Mutations in a minibinder designed against an Arcobacteraceae beta-lactamase

The target was a beta-lactamase from Arcobacteraceae, and the sequence used may represent one domain of the protein.

Target sequence: MKKIVLFFILVKSLYAENFNDVTKALEKDDYKNAYTILKSLENKQDKNVLFELARLYDYGCWVRQNISEAVKYYKKAAALGHVEAKYNLGIIYYLGEDNLKNSDGKITACNKYMDEKDDIKPSLAVLQADDKEALNWFLKANKEGHSEAKNSINLICDSKPEICKQK

The starting design was an 82-residue minibinder.

Starting sequence: MSEKEKTEKELLITQLLLIYLQNQFEYFVEVNTKVLEWKTENYPPDEVAGDYQYFFNEVEKFEREIEKKKEKIKDLKEELKK

Predicted starting complex, target first:
């Protein structure tokens, strides 16, 4: 128990002002309303809002997991300078949607919060793994000081040195 | 693809899946901590005990899956040394 408690702490969430209505909805277990409020903020050109929307779709919180939507929002956040979004794009492009989809549902991040009525038709195009695209995103994150990007670059280049050669 | 190349690919995939799983876990904790803090301040303890039980049961599941990935990485690295 001590370990989990030590990690919780406090967060004066950096989203306090922009997410006040989202926080109120979460406090009342109104997860669909929380998603709706967050979605209404997507046009504010706020890289952190776009990053949170990407994480919702990436991990399947309040909405069913949708890697295509996650990539859409991560790319928007990355274009505004969000460094973690660049790193997460690297992860997604390396693994591909098939490696990221479908746990047996029992351990997805927010199962309790998902709307089972979400019957959005699936994308016809599954995001395929792409090692060069992944490397490109990791390089962008590394250039901006992401603490894990260099390790991910090294892992790829040790395995596939041909895509990492610079001539 | 040689057996060595297959093992190297599986190792890289597993290492990146571990990072992805750790990010999911961190996000799960972030979201549920906010909910639990509000409920604890607004409801009697017996009405929120189930939420704490759910939270810690899920934490245990995440921790077990993370450990499984770490063990798989260890085994794959040992295989590459042979």
């Amino acid at each position: 128990m001590k370990k989990i408690v030590l990690f919780f702490i406090l967060v004066k969430s950096l989203y306090a002002e922009n997410f006040n209505d989202v926080t109120k909805a979460l406090e009342k277990d109104d997860y669909k309303n929380a998603y709706t409020i967050l979605k209404s903020l997507e046009n504010k050109q706020d890289k952190n809002v776009l990053f949170e929307l990407a994480r919702l779709y990436d991990y399947g919180c309040w909405v069913r997991q949708n890697i295509s939507e996650a990539v859409k929002y991560y790319k928007k956040a990355a274009a505004l300078g969000h460094v973690e979004a660049k790193y997460n794009l690297g992860i997604i492009y390396y693994l591909g949607e098939d490696n990221l989809k479908n746990s047996d549902g029992k351990i997805t991040a927010c199962n309790k919060y998902m709307d089972e009525k979400d019957d959005i038709k699936p994308s016809l195009a599954v995001l395929q793994a792409d090692d060069k695209e992944a490397l490109n995103w990791f390089l962008k994150a590394n250039k901006e000081g992401h603490s894990e990007a260099k390790n991910s670059i090294n892992l790829i280049c040790d395995s596939k040195p041909e895509i990492c050669k610079q001539k | 693809m040689s057996e060595k190349e297959k093992t190297e690919k599986e190792l890289l995939i597993t290492q990146l899946l571990l990072i992805y799983l750790q990010n999911q876990f961190e996000y799960f904790v972030e979201v549920n901590t906010k909910v639990l803090e509000w409920k604890t301040e607004n409801y009697p303890p017996d009405e929120v005990a189930g939420d704490y039980q759910y939270f810690f049961n899920e934490v245990e599941k995440f921790e077990r899956e993370i450990e499984k990935k770490k063990e798989k990485i260890k085994d794959l690295k040992e295989e590459l040394k042979k």

The site comprised helical surfaces and adjoining loops. Helix 1 of the binder ran from target Y94, L95 and L155, past D58 and Y59, to E27 and D29, while helix 2 lay against the target loop bearing I107. All structures and changes in binding described here were computed, not measured. Each trial mutated the best design so far, termed the baseline, and was compared with it.

1. After Y27R, the binder was predicted to bind far more loosely. In helix 1, Y27 had packed against target R55, Y59, C61 and C110; with arginine, no reliable pose emerged. Loss of the aromatic ring probably removed an important packing surface, and a positive charge beside target R55 may have added to the cost. The mutation was discarded.

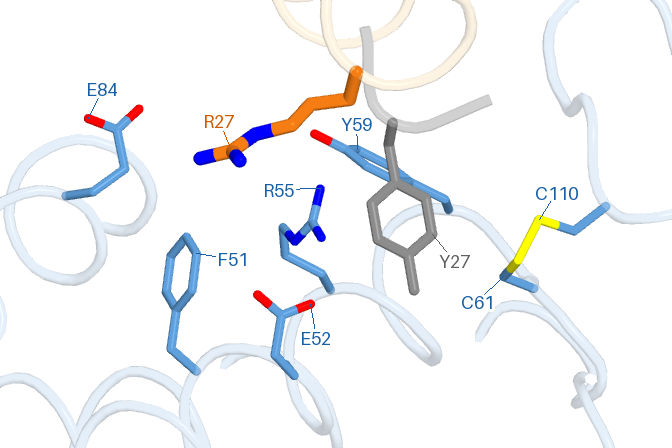
Y27R is shown with the old side chain in gray, the new one in orange and target residues, including R55, Y59, C61 and C110, in blue. Here and below, any dashes link polar atoms that lie close in one sampled model; the discussion ignores those that don't recur across predictions.

2. With Y27N and F55M in place, the binder fell far below the baseline in predicted binding, and both were dropped. The complex again could not be modelled with confidence. Binder F55, in helix 2, had made no consistent target contact, so the likelier cause was that a small, polar asparagine could not replace the ring of Y27.

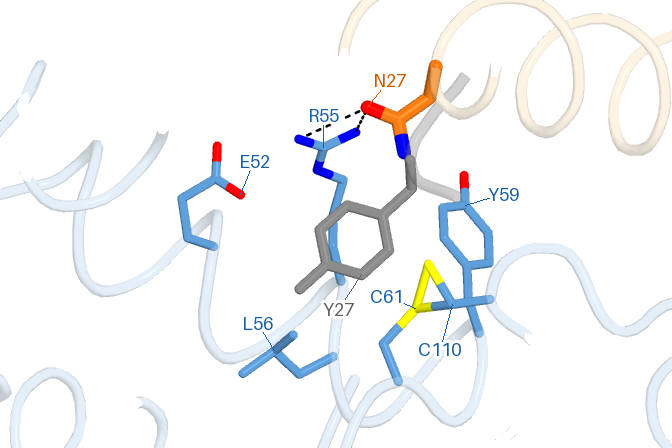
Y27N is shown among target R55, Y59, C61 and C110.

3. L12E and F62Y left the predicted interaction about as strong as before. Binder L12, in helix 1, had packed on target Y94, L155 and I156. In a shifted pose, glutamate lost I156 but hydrogen-bonded to target Y94 and S159, possibly trading nonpolar contact for polar. In helix 2, F62 had rested on target I107, whereas tyrosine only grazed T108. Neither was kept.

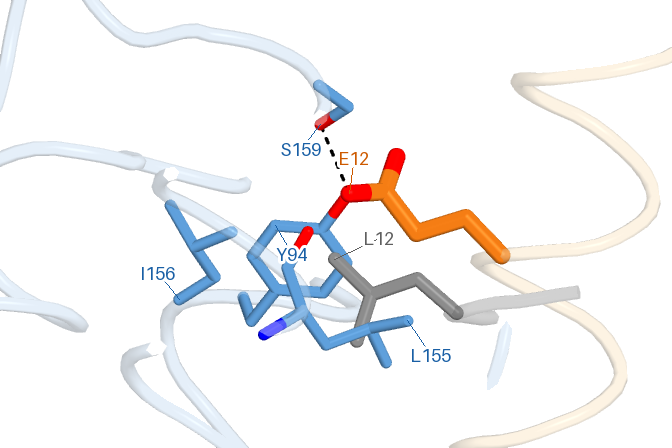
L12E is shown beside target Y94, L155, I156 and S159.

4. After V29K, the binder was expected to bind much as before. Neither side chain at this helix 1 position engaged the target steadily. The pose shifted, with binder Y54 moving from target K112 to N111 and binder Y27 reaching A109, but the baseline stood.

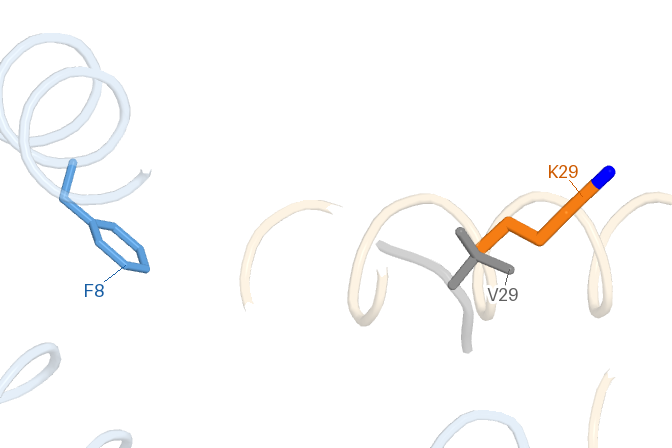
V29K is shown with target F8.

5. With L16A in place, the binder matched the baseline in predicted binding. Alanine still touched target Y94 and L95 from helix 1, as leucine had. Binder Y20 gained contact with L95, while binder L12 lost target Y94 and I156. The extra carbons of leucine apparently contributed little net benefit, and the mutation was not retained.

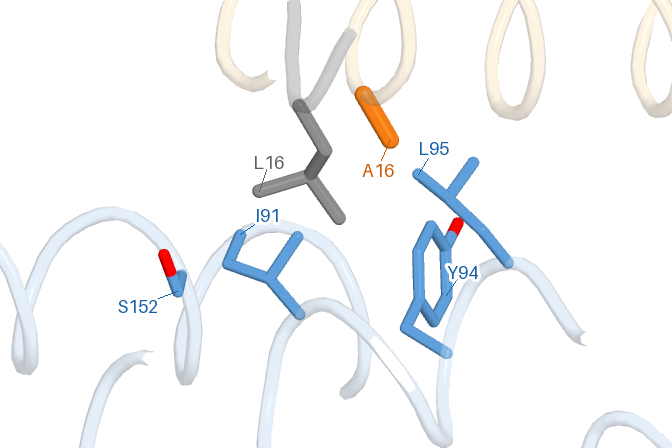
L16A is shown near target I91, Y94, L95 and S152.

6. L12W had little effect on the predicted interaction and was set aside. The pose shifted, and tryptophan lay against target D158 and S159 instead of Y94, L155 and I156, while binder L16 picked up L155. Tolerance of both glutamate and tryptophan suggested that position 12 occupied a permissive edge of the site.

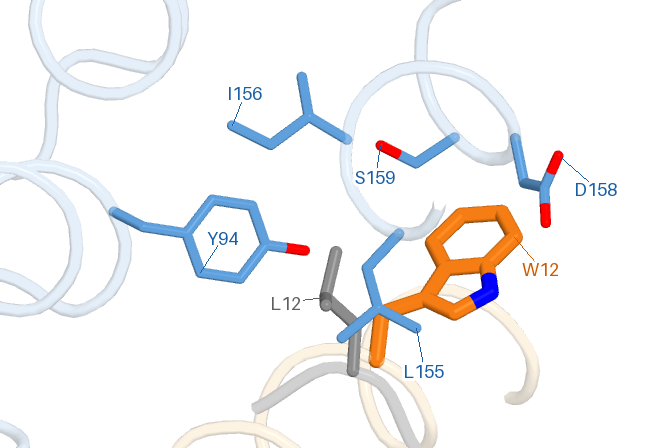
L12W is shown with target Y94, L155, I156, D158 and S159.

7. After I13T and E58K, the binder was predicted to bind more tightly, and the pair entered the baseline. Position 13, in helix 1, only brushed target Y94, L95 and N99 before and after. In helix 2, E58 had lacked a steady partner, but lysine packed on target I107 and hydrogen-bonded to the K106 backbone. Binder Y54 also met target N111 as the pose shifted. Lysine's long chain and terminal amine plausibly suited this loop, although neither mutation was tested alone.

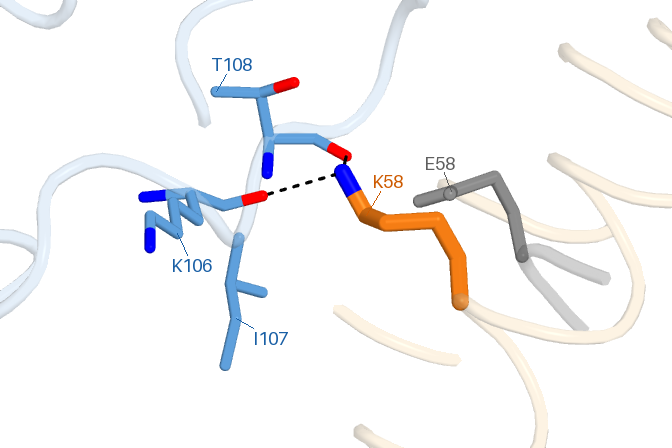
E58K is shown beside target K106, I107 and T108.

8. With K9E and L12M in place, predicted binding was level with the baseline. Binder K9, in helix 1, had scarcely reached target Y94; glutamate formed a salt bridge with target K160. Methionine preserved leucine's contacts with target Y94, L155 and I156, and the shifted pose brought binder F28 onto target C110. The added contacts gave no evident advantage, and neither mutation was carried forward.

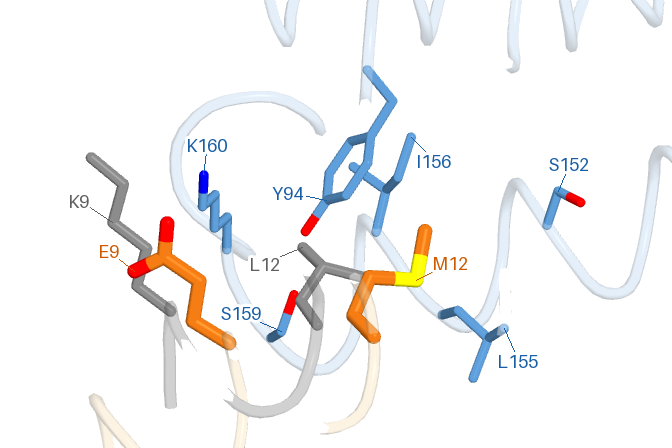
L12M and K9E are shown with target Y94, L155, I156 and K160.

9. E41K and F62K left the computed interaction essentially unchanged and were not adopted. Position 41, in helix 1, had no regular target partner with either charge. Lysine at 62 gave up the packing on target I107, and binder L16 lost target L95 in a shifted pose. The ring of F62 therefore appeared dispensable in this background.

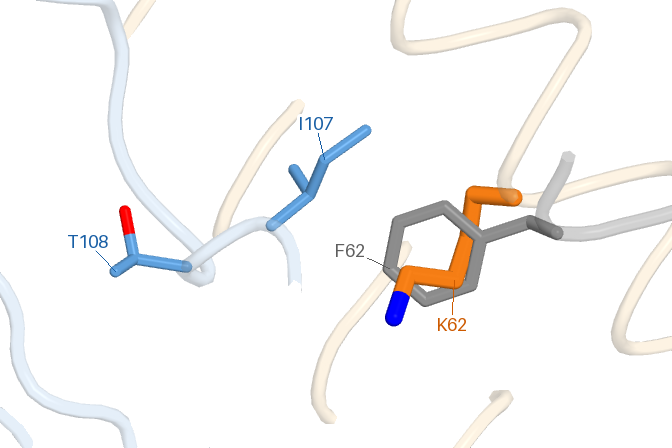
F62K is shown near target I107 and T108.

10. After L16K and K39L, the binder was expected to bind far more loosely, and no dependable pose was found. Binder L16 had packed on target Y94 and L95, while K39, further along helix 1, had sat near the like charge of target K112. Removing that repulsion seemed unlikely to do harm, so a charged lysine in the hydrophobic patch was the more probable cause. Both were rejected.

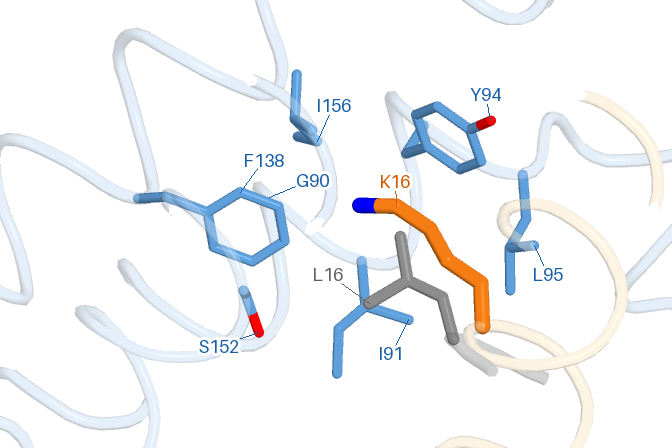
L16K, with the variant laid onto the earlier design's pose, is shown among target I91, Y94, L95 and F138.

11. With Y27E and K34I in place, the binder greatly underperformed the baseline in predicted binding, and both were discarded. Binder Y27 had hydrogen-bonded to target E52 and packed on E52, R55, Y59 and C61. Glutamate formed a salt bridge with R55 and touched target I4, but lost the others. Position 34, in helix 1, went from grazing target I4 to packing on V5. As the pose shifted, binder Y20 lost its bond to the target D58 backbone. Even a complementary charge seemed a poor substitute for the ring.

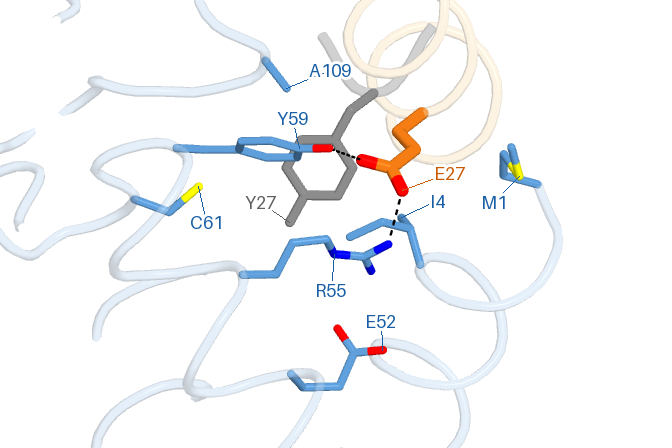
Y27E is shown with target I4, E52, R55, Y59 and C61.

12. N23F and F62Q weakened the predicted interaction and were dropped. Binder N23, in helix 1, had lightly touched target Y59, N88 and I91; phenylalanine packed on target Y87 instead. Glutamine at 62 kept contact with target I107. The pose shifted, separating binder L16 from target L95 and pairing binder D51 with target K112. Added bulk at 23 may have displaced the helix, but the contacts did not settle the cause.

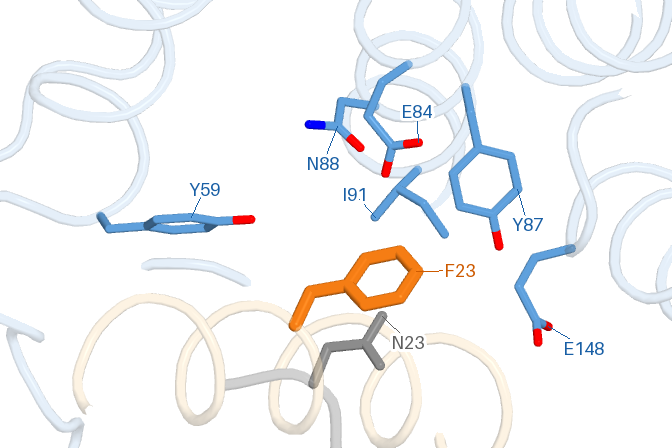
N23F is shown near target Y59, Y87, N88 and I91.

13. After K61E and F62L, the binder was predicted to bind more loosely, so the baseline stood. In helix 2, K61 had formed a salt bridge with target D104 and packed on I107. In the shifted pose, glutamate merely skimmed target K106, and leucine at 62 hardly reached I107. Because other replacements of F62 had been tolerated, the charge reversal near D104 was the likelier explanation.

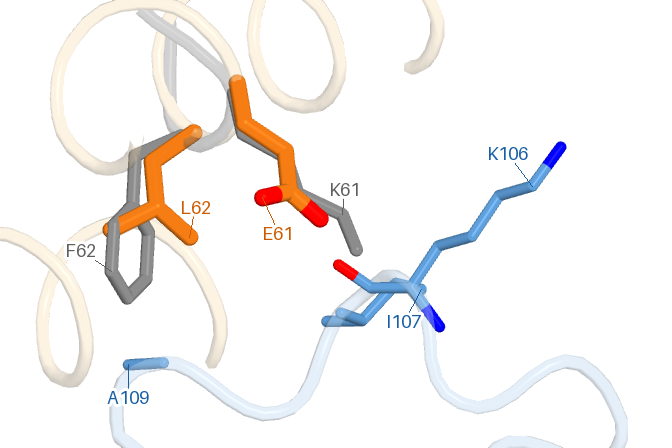
F62L and K61E, with the old binder laid onto the new pose, are shown beside target K106, I107 and A109.

14. With L16F in place, the binder outperformed the baseline in predicted binding and replaced it. Phenylalanine retained leucine's contacts with target Y94 and L95 and extended to F138, S152, L155 and I156. Binder I19 also came to rest on target I91. The ring probably filled a largely hydrophobic pocket that leucine and alanine had left partly empty, which would also explain why lysine appeared unsuitable.

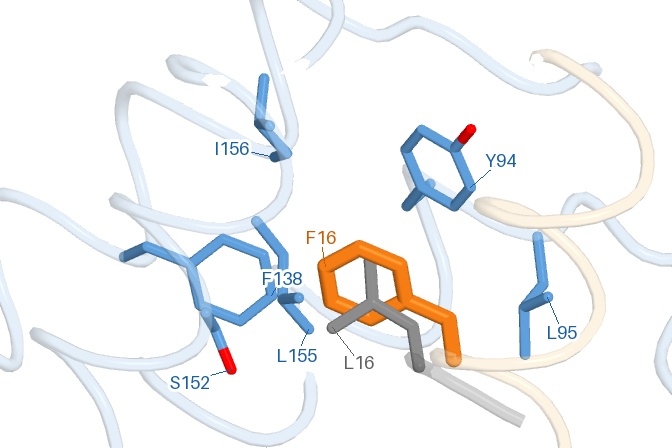
L16F is shown among target Y94, L95, F138, S152, L155 and I156.

15. I19M and V31F, both in helix 1, made little difference to the predicted interaction and were not kept. Methionine exchanged isoleucine's packing on target I91 for glancing contacts with it and nearby residues. Position 31 moved from target Y31 to L26 and W62, and binder E30 lost its salt bridge with target R55. Gains and losses may have cancelled.

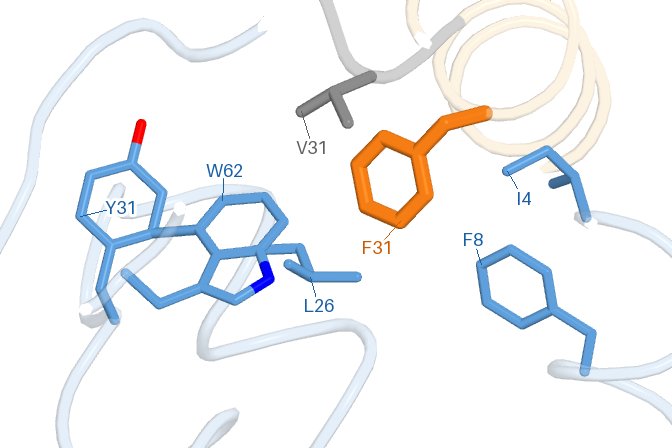
V31F is shown with target L26, Y31 and W62.

16. After E65K, the binder was expected to bind as before. Lysine at this helix 2 position kept glutamate's packing on target I107 and added a salt bridge with target D104. Exposed ion pairs often yield little because water competes for both charges, which may have applied here. The baseline retained E65.

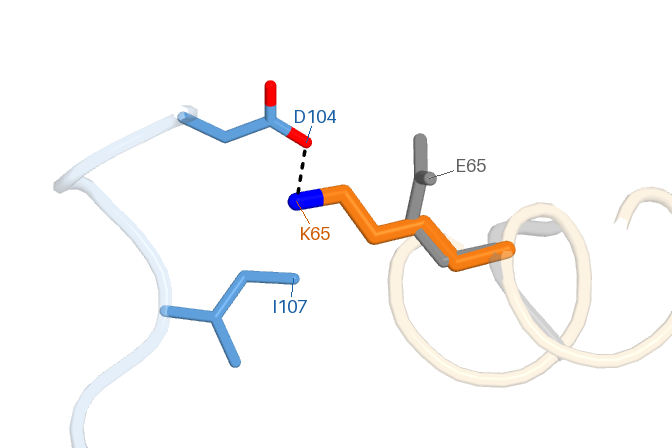
E65K is shown beside target D104 and I107.

17. With I19L and K34R in place, the binder surpassed the baseline in predicted binding, and both were carried forward. Leucine only brushed target Y87, I91 and S152, whereas isoleucine had packed on I91. Position 34 moved from target E27 to I9. Elsewhere, binder Q24 hydrogen-bonded to the target A109 backbone and binder F62 packed on A109, although binder Y20 lost target L95. Better seating against the loop may have produced the gain, which could not be assigned to either mutation.

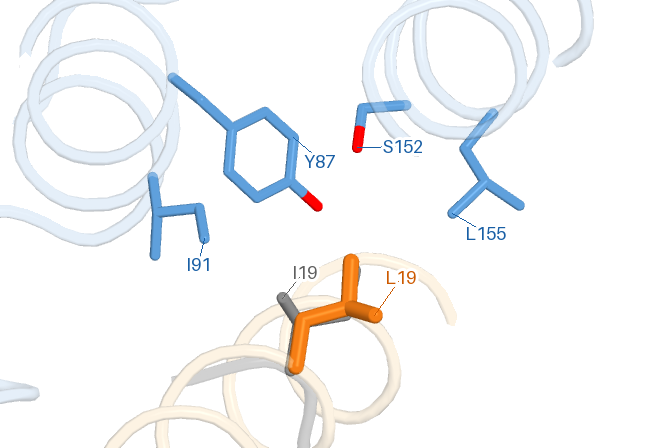
I19L is shown near target Y87, I91, S152 and L155.

18. T13K and W38Y left predicted binding about the same and were not adopted. Lysine, like threonine, made only slight contact with target Y94, L95 and N99. Tyrosine at 38, in helix 1, packed on target E27 and K28 as tryptophan had, suggesting that either ring sufficed.

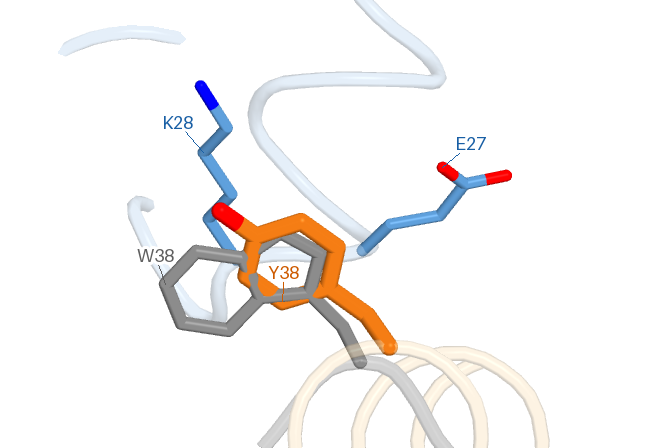
W38Y is shown against target E27 and K28.

The best design overall came from trial 17 and carried I13T, L16F, I19L, K34R and E58K. It was predicted to bind far better than the starting design, with a confidently modelled interface.

Final sequence: MSEKEKTEKELLTTQFLLLYLQNQFEYFVEVNTRVLEWKTENYPPDEVAGDYQYFFNKVEKFEREIEKKKEKIKDLKEELKK

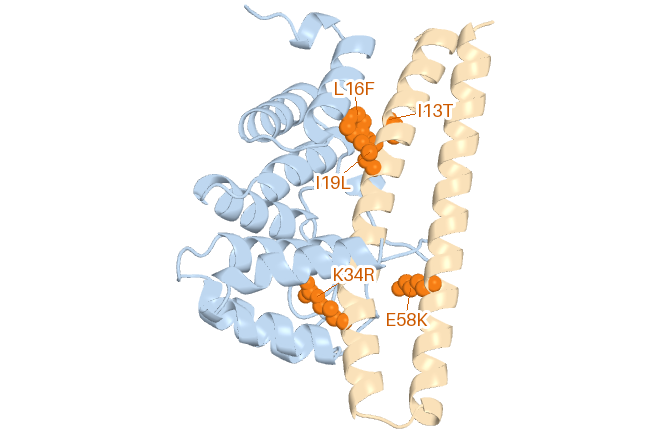
The final complex is shown with the target in pale blue, the binder in pale orange and side chains that differ from the start as orange spheres.

The predictions favored two aromatic anchors on helix 1. Position 16 did best with phenylalanine in the pocket lined by target Y94, L95, F138, L155 and I156, the only gain traced to a single mutation. Position 27 favored tyrosine against target R55 and Y59, as every variant lacking it lost heavily. Between them, binder Y20 hydrogen-bonded to target D58 and binder Q24 to the target A109 backbone, though neither was varied. On helix 2, the predictions favored lysines at 58 and 61 along the target's I107 loop. That evidence, like the support for T13, L19 and R34, came from paired mutations. Binder positions 12, 13, 29, 38 and 65 tolerated the alternatives tried, and extra salt bridges at 9 and 65 brought no evident benefit. The predictions argued against charged or small polar residues at 27 and, less certainly, against lysine at 16, a bulky ring at 23 and an acidic residue at 61.